The surface of auracyanin-B that the binder covered was made of loops and helical segments, with many nonpolar side chains and a few polar ones. The target was the plastocyanin-like domain of this *Chloroflexus aurantiacus* protein, and the binder was a nanobody (VHH). All structures and binding outcomes here were predictions from a modeled interface, not measurements.

Target sequence: AQTVEVRAAPDALAFAQTSLSLPANTVVRLDFVNQNNLGVQHNWVLVNGGDDVAAAVNTAAQNNADALFVPPPDTPNALAWTAMLNAGESGSVTFRTPAPGTYLYICTFPGHYLAGMKGTLTVTP

Starting nanobody: EVQLVESGGGLVQPGGSLRLSCAASRFFFELNWMYWVRQAPGKGLEWVSEINGDDGSTKYPDSVKGRFTISRDNAKNTLYLQMNSLRPEDTAVYYCAAVRFRRVRGKLGVSQYRGQGTLVTVSS

The predicted pose of the binder on its target:
């Protein structure tokens, strides 16, 4: 499986990588490293579309406090996600990349998507 | 529900200062996190500051740390952003945003709010 790493930005509510490129229909392990100087929690959630889809997935996550604001497993258009990580932790998710296109990934901790914490996955043919 | 209304934007020279205000229509004391975010022309949103509604602690990205100060006045239901030593790259629409925890039928959820923004232009 192909491995890719994404990090939290050390000093902002943001991903350090805001653009990723991966081939379609490929099994990938994404390693998310939540090393930040702010002491904040983050996760990485891949969504099946752009901002309208991301907003809906984020809303579903905001209603899932018991699971630390990770989207419920049956959330429409939530393609892959890590657990919610404390500062200094790392986690991973293994998934099959979707069809070629442009997809967002977001953090679903309360307030972070609202503050602009997102990036773009370009899936190539 | 909750409305956030920003004010105080305008044109300022590099090195100048502005204070932005964000008035909350209701539930100000229940806002668990409050933020300033900004959007420069043609760019995405950038987080600028956070204040924790419970303990008053604040956080800033390095790009503004030491120049910007977030604060709140509970008597006036108003969040502030004091911006000093302004630079042309600080030009943006500034938005106030907030997070409120709530229970609906016993389940804990989160409501999120963002205002319509106020324009800050830093130019000679």
């Amino acid at each position: 499986a192909q491995t890719v790493e994404v990090r939290a930005a050390p000093d902002a509510l943001a991903f350090a990588q805001t653009s990723l490129s991966l081939p379609a229909n490929t099994v990938v392990r994404l390693d998310f490293v939540n090393q930040n100087n702010l002491g904040v929690q983050h996760n990485w959630v891949l969504v099946n579309g752009g901002d309208d889809v991301a907003a809906a997935v984020n809303t579903a996550a905001q209603n899932n406090a018991d699971a630390l604001f990770v989207p419920p497993p049956d959330t429409p258009n939530a393609l892959a996600w890590t657990a919610m990580l404390n500062a200094g932790e790392s986690g991973s998710v293994t998934f099959r990349t979707p069809a070629p296109g442009t997809y967002l990934y977001i953090c679903t901790f309360p307030g972070h998507y609202l503050a602009g914490m997102k990036g773009t996955l370009t899936v190539t043919p | 529900e909750v409305q956030l209304v920003e004010s105080g934007g305008g044109l300022v020279q590099p090195g100048g200062s502005l204070r932005l205000s964000c008035a909350a229509s209701r539930f100000f004391f229940e806002l668990n996190w409050m933020y300033w975010v900004r959007q420069a022309p043609g760019k995405g949103l950038e987080w600028v500051s956070e204040i924790n509604g419970d303990d008053g602690s604040t956080k800033y990205p390095d790009s503004v740390k030491g120049r910007f100060t977030i604060s709140r006045d509970n008597a006036k239901n108003t969040l502030y952003l004091q911006m000093n030593s302004l630079r042309p790259e600080d030009t943006a629409v500034y938005y106030c945003a907030a997070v409120r925890f709530r229970r609906v039928r016993g389940k804990l959820g989160v409501s999120q709010y963002r205002g319509q923004g106020t324009l800050v232009t830093v130019s000679s």

Residues were numbered sequentially along each chain, not by an antibody scheme. Each step made one substitution in the working design, the best nanobody up to that point, and was judged against it.

The model suggested that Q112Y, in CDR3, severely hindered recognition of the target. The glutamine had rested against target Q62 and L114 and hydrogen-bonded to the backbone of G111. With tyrosine, the binder could not be placed reliably, perhaps because a rigid ring could not fit where the slender amide had. Glutamine was retained.

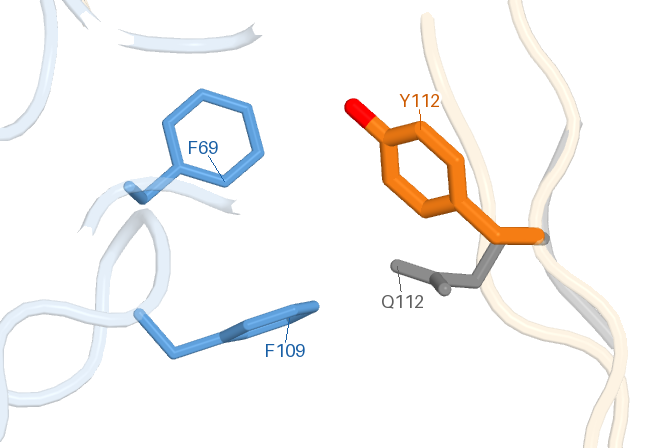
Q112Y near target F69 and F109, with the old binder laid onto the new pose, the old side chain in gray, the new in orange and target residues in blue. Here and below, any dashes link polar atoms that lie close in one sampled model; the text counts only contacts that most of the models share.

When K59V was modeled in CDR2, the complex was greatly destabilized. Lysine had lain against target L38 and V40, presumably through its hydrocarbon stem, whereas the valine variant had no dependable binding arrangement and was discarded. Nonpolar character alone was apparently not enough.

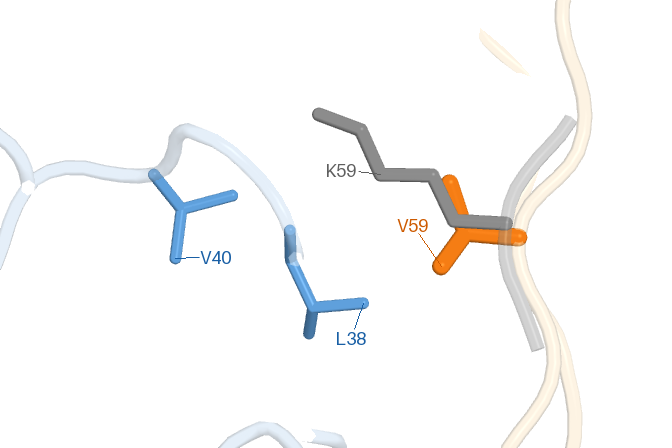
K59V with target L38 and V40.

Modeling suggested that, upon L108V in CDR3, the binder retained about the same affinity. Both side chains touched target A65, which seemed to accept either aliphatic group. Elsewhere, binder W47 gained a backbone hydrogen bond with target A115, while binder Y35 lost contact with target L13. The working design kept leucine.

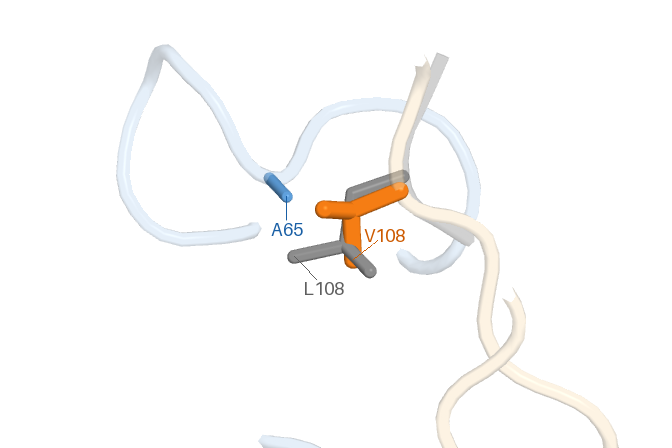
L108V with target A65.

The predicted consequence of K107R, also in CDR3, was essentially preserved binding. Arginine maintained lysine's hydrogen bond to the backbone of target N63 and added one to N64, and binder Y35 gained one to the backbone of target P110. These bonds may only have repaid the cost of displacing water, and the substitution was not adopted.

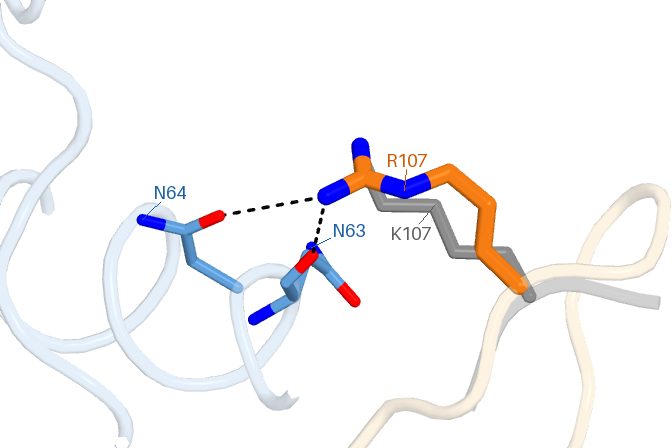
K107R with target N63 and N64.

According to the prediction, K59Y made the binder far worse at holding the target. Lysine's packing against target L38 and V40 gave way to an uncertain placement of the whole binder. An aromatic ring seemed no more able than valine to replace the flexible, charged chain, so lysine stayed.

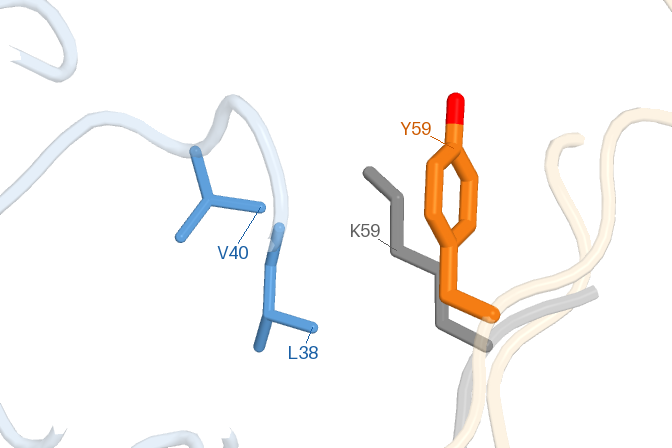
K59Y with target L38 and V40.

Under F101M, in CDR3, the computed affinity moved upward. Phenylalanine had only grazed target F69, whereas methionine settled against target P110. Its flexible, nonpolar chain may have adapted more easily to the surface around the proline ring. F101M entered the working design.

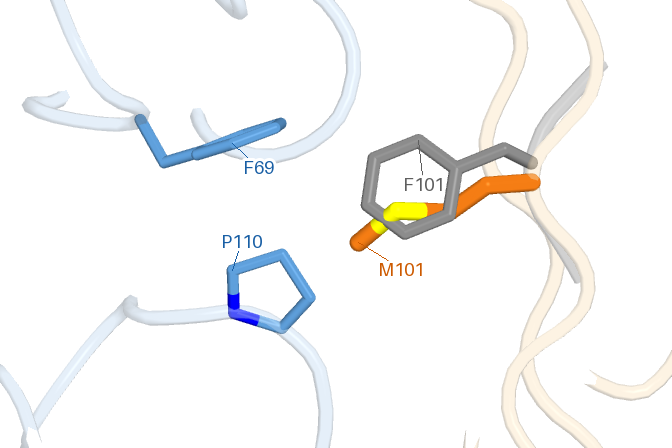
F101M with target F69 and P110.

The model indicated that Q112T strongly impaired recognition. Threonine still touched target L114 but lost the contact with Q62 and the hydrogen bond to the G111 backbone, probably because it was too short. Binder M101 and V110 also parted from target P110 and F69, respectively. New contacts from binder Y35 and L108 did not compensate, and the variant was dropped.

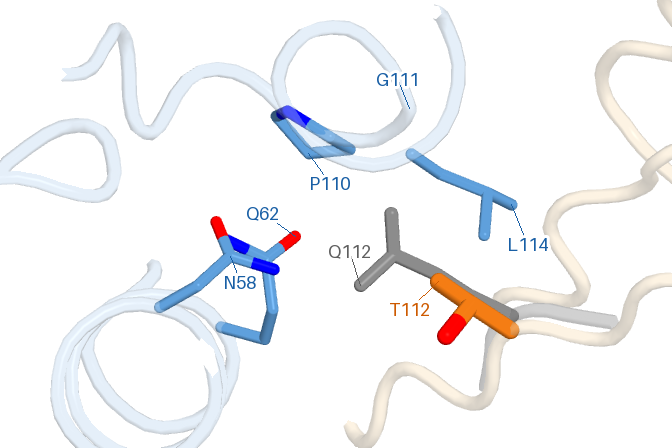
Q112T with target N58, Q62, P110, G111 and L114.

When N32T was modeled in CDR1, the complex was stabilized. Neither residue touched the target consistently. Binder R114 gained a hydrogen bond to the backbone of target L114, while binder M101 lost its contact with target P110. The benefit was presumably indirect, and these shifts did not clearly explain it. N32T was carried forward alongside F101M.

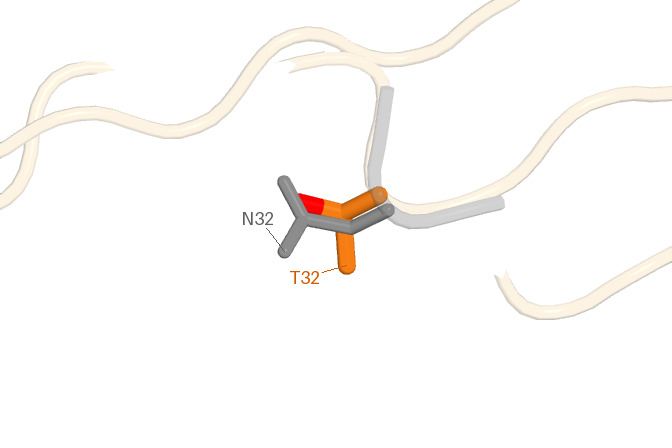
N32T, with no target residue near enough to draw.

Modeling suggested that, upon K59W, the binder lost much of its affinity. No trustworthy complex emerged to replace the one in which lysine met target L38 and V40. Since the smaller valine had also fared badly, bulk alone seemed an unlikely explanation, and lysine's flexibility or charge may have mattered. Lysine again remained.

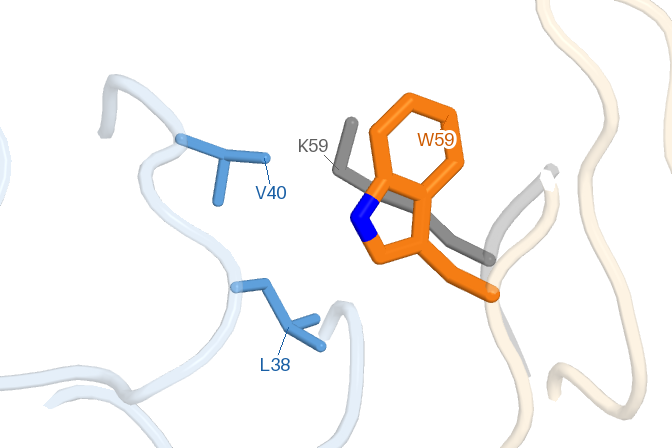
K59W with target L38 and V40.

The predicted consequence of Q112E was slightly strengthened binding. Glutamate, nearly identical to glutamine in shape, kept the contacts with target Q62 and L114 and the hydrogen bond to the G111 backbone. It added a hydrogen bond to target N58, whose amide was a suitable donor for a carboxylate, and this plausibly accounted for the small gain. Q112E joined the working design.

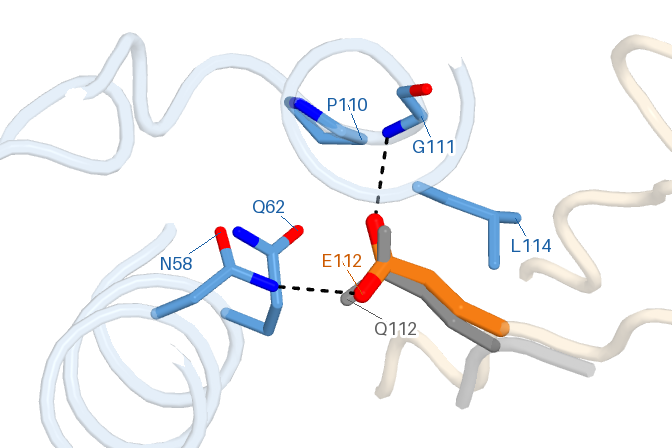
Q112E with target N58, Q62, P110, G111 and L114.

According to the prediction, D55G in CDR2 made the binder scarcely better or worse at holding the target. Neither residue made lasting contact with it. Binder Y35, K59 and L108 gained hydrogen bonds to the target backbone without evident benefit, and aspartate was kept.

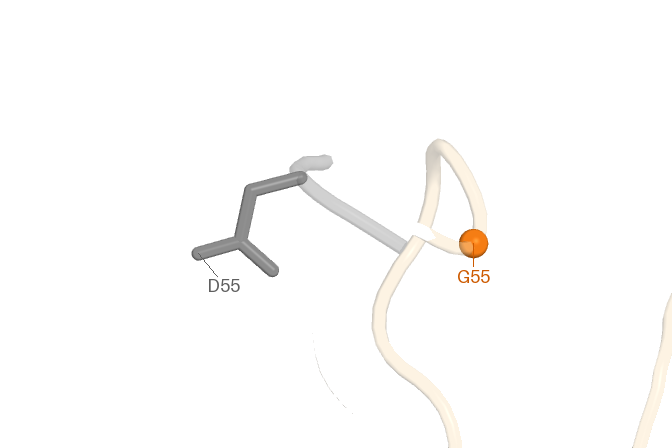
D55G, with the old binder laid onto the new pose and no target residue near enough to draw.

Under M34L, in CDR1, the computed affinity hardly moved. Neither of these similarly sized nonpolar residues engaged the target steadily. Small changes elsewhere may have balanced out: binder P61 met target A12, for example, while binder W33 left target F109. The substitution was set aside.

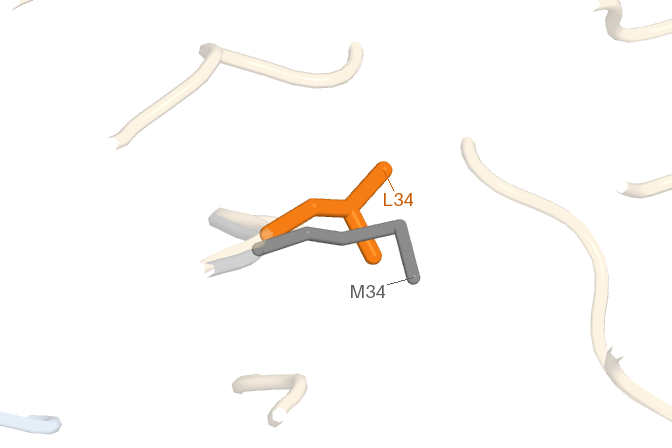
M34L, with no target residue near enough to draw.

The model suggested that Y113L, in CDR3, hindered recognition. Both side chains merely brushed target L114, so the contacts did not explain the loss. Tyrosine, which may have helped support the loop, stayed in place.

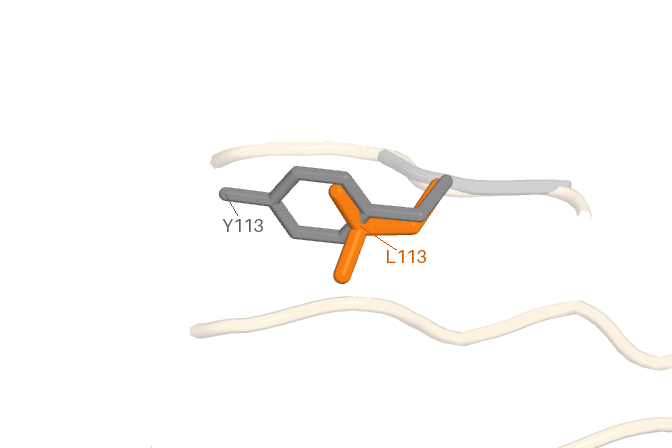
Y113L, with no target residue near enough to draw.

When E112T was modeled, the complex was severely destabilized. Glutamate had hydrogen-bonded to target N58 and the G111 backbone while lying against Q62 and L114, but the threonine variant could not be positioned with confidence. As before, threonine probably lacked the reach, and it was rejected.

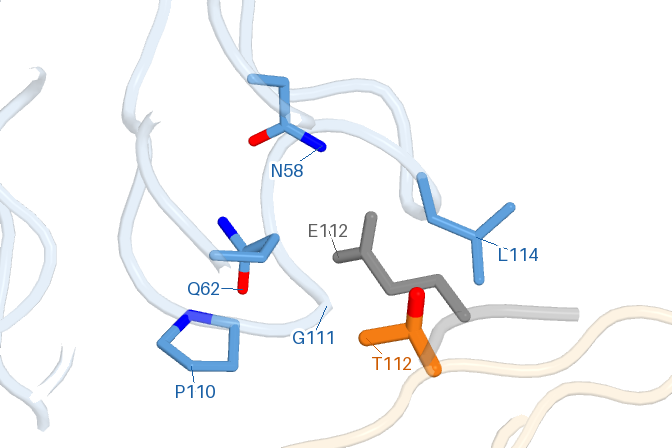
E112T with target N58, Q62, P110, G111 and L114.

Modeling suggested that, upon E112D, the binder lost a great deal of affinity. Aspartate preserved the charge, the hydrogen bond to target N58 and the contact with L114, but no longer engaged Q62 or the G111 backbone. Binder V110 also lost its packing against target F69 and P110. Charge apparently could not make up for a chain shorter by one methylene, and glutamate was retained.

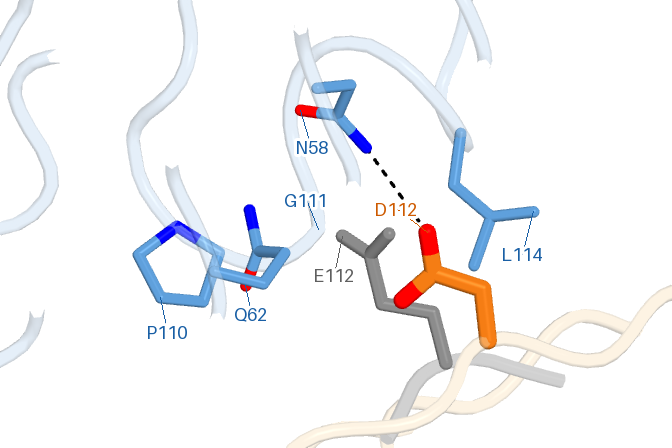
E112D with target N58, Q62, P110, G111 and L114.

The predicted consequence of Y35T, in CDR1, was roughly preserved binding. Tyrosine had leaned on target L13 and G111, whereas threonine made no persistent contact. Among other gains and losses, binder W33 moved from target F109 to G111, perhaps partly replacing the missing ring. The working design kept tyrosine.

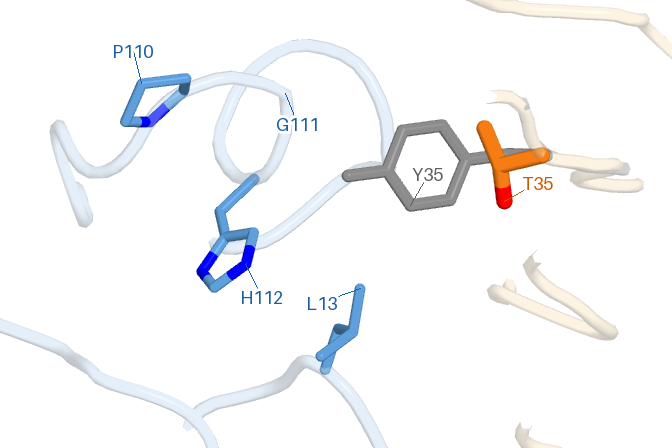
Y35T with target L13, P110, G111 and H112.

According to the prediction, W33V, also in CDR1, left the binder about as good at holding the target. Valine gave up tryptophan's contact with target F109, while binder P61 gained one with target A12. The aromatic pairing thus seemed dispensable, but the substitution offered no advantage and was not taken up.

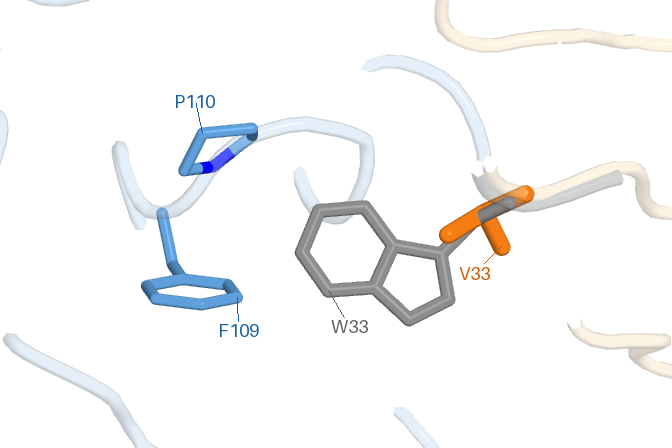
W33V with target F109 and P110.

The best design overall carried N32T, F101M and Q112E. It was predicted to bind far better than the starting nanobody, and its interface was modeled with confidence.

Final nanobody: EVQLVESGGGLVQPGGSLRLSCAASRFFFELTWMYWVRQAPGKGLEWVSEINGDDGSTKYPDSVKGRFTISRDNAKNTLYLQMNSLRPEDTAVYYCAAVRMRRVRGKLGVSEYRGQGTLVTVSS

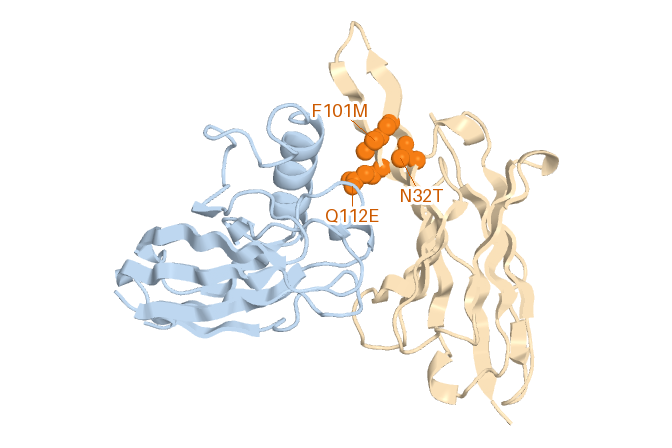
The final complex, with the target in pale blue, the binder in pale orange and side chains that differ from the start as orange spheres.

Taken together, the predictions favored a broad, largely nonpolar interface with demanding requirements at binder positions 112 and 59. At 112 they favored glutamine or, slightly more, glutamate, polar chains long enough to lie against target Q62 and L114 and hydrogen-bond to the G111 backbone. At 59 they favored lysine, beside target L38 and V40, over every replacement tried. Methionine was preferred at 101, threonine at 32 and tyrosine at 113, although none made firm contact in the final complex.

Much of the remaining interface came from positions that were never varied. Binder W47 covered target A12, L13, L38 and A115, binder V99 and V110 met target P110, and binder A97 and R114 met target L114. Binder positions 33, 34, 35, 55, 107 and 108 each tolerated the one alternative tried, and extra hydrogen bonds did not by themselves ensure a gain. The changes the predictions argued against were leucine at 113 and, above all, valine or an aromatic ring at 59 and a shorter or aromatic side chain at 112.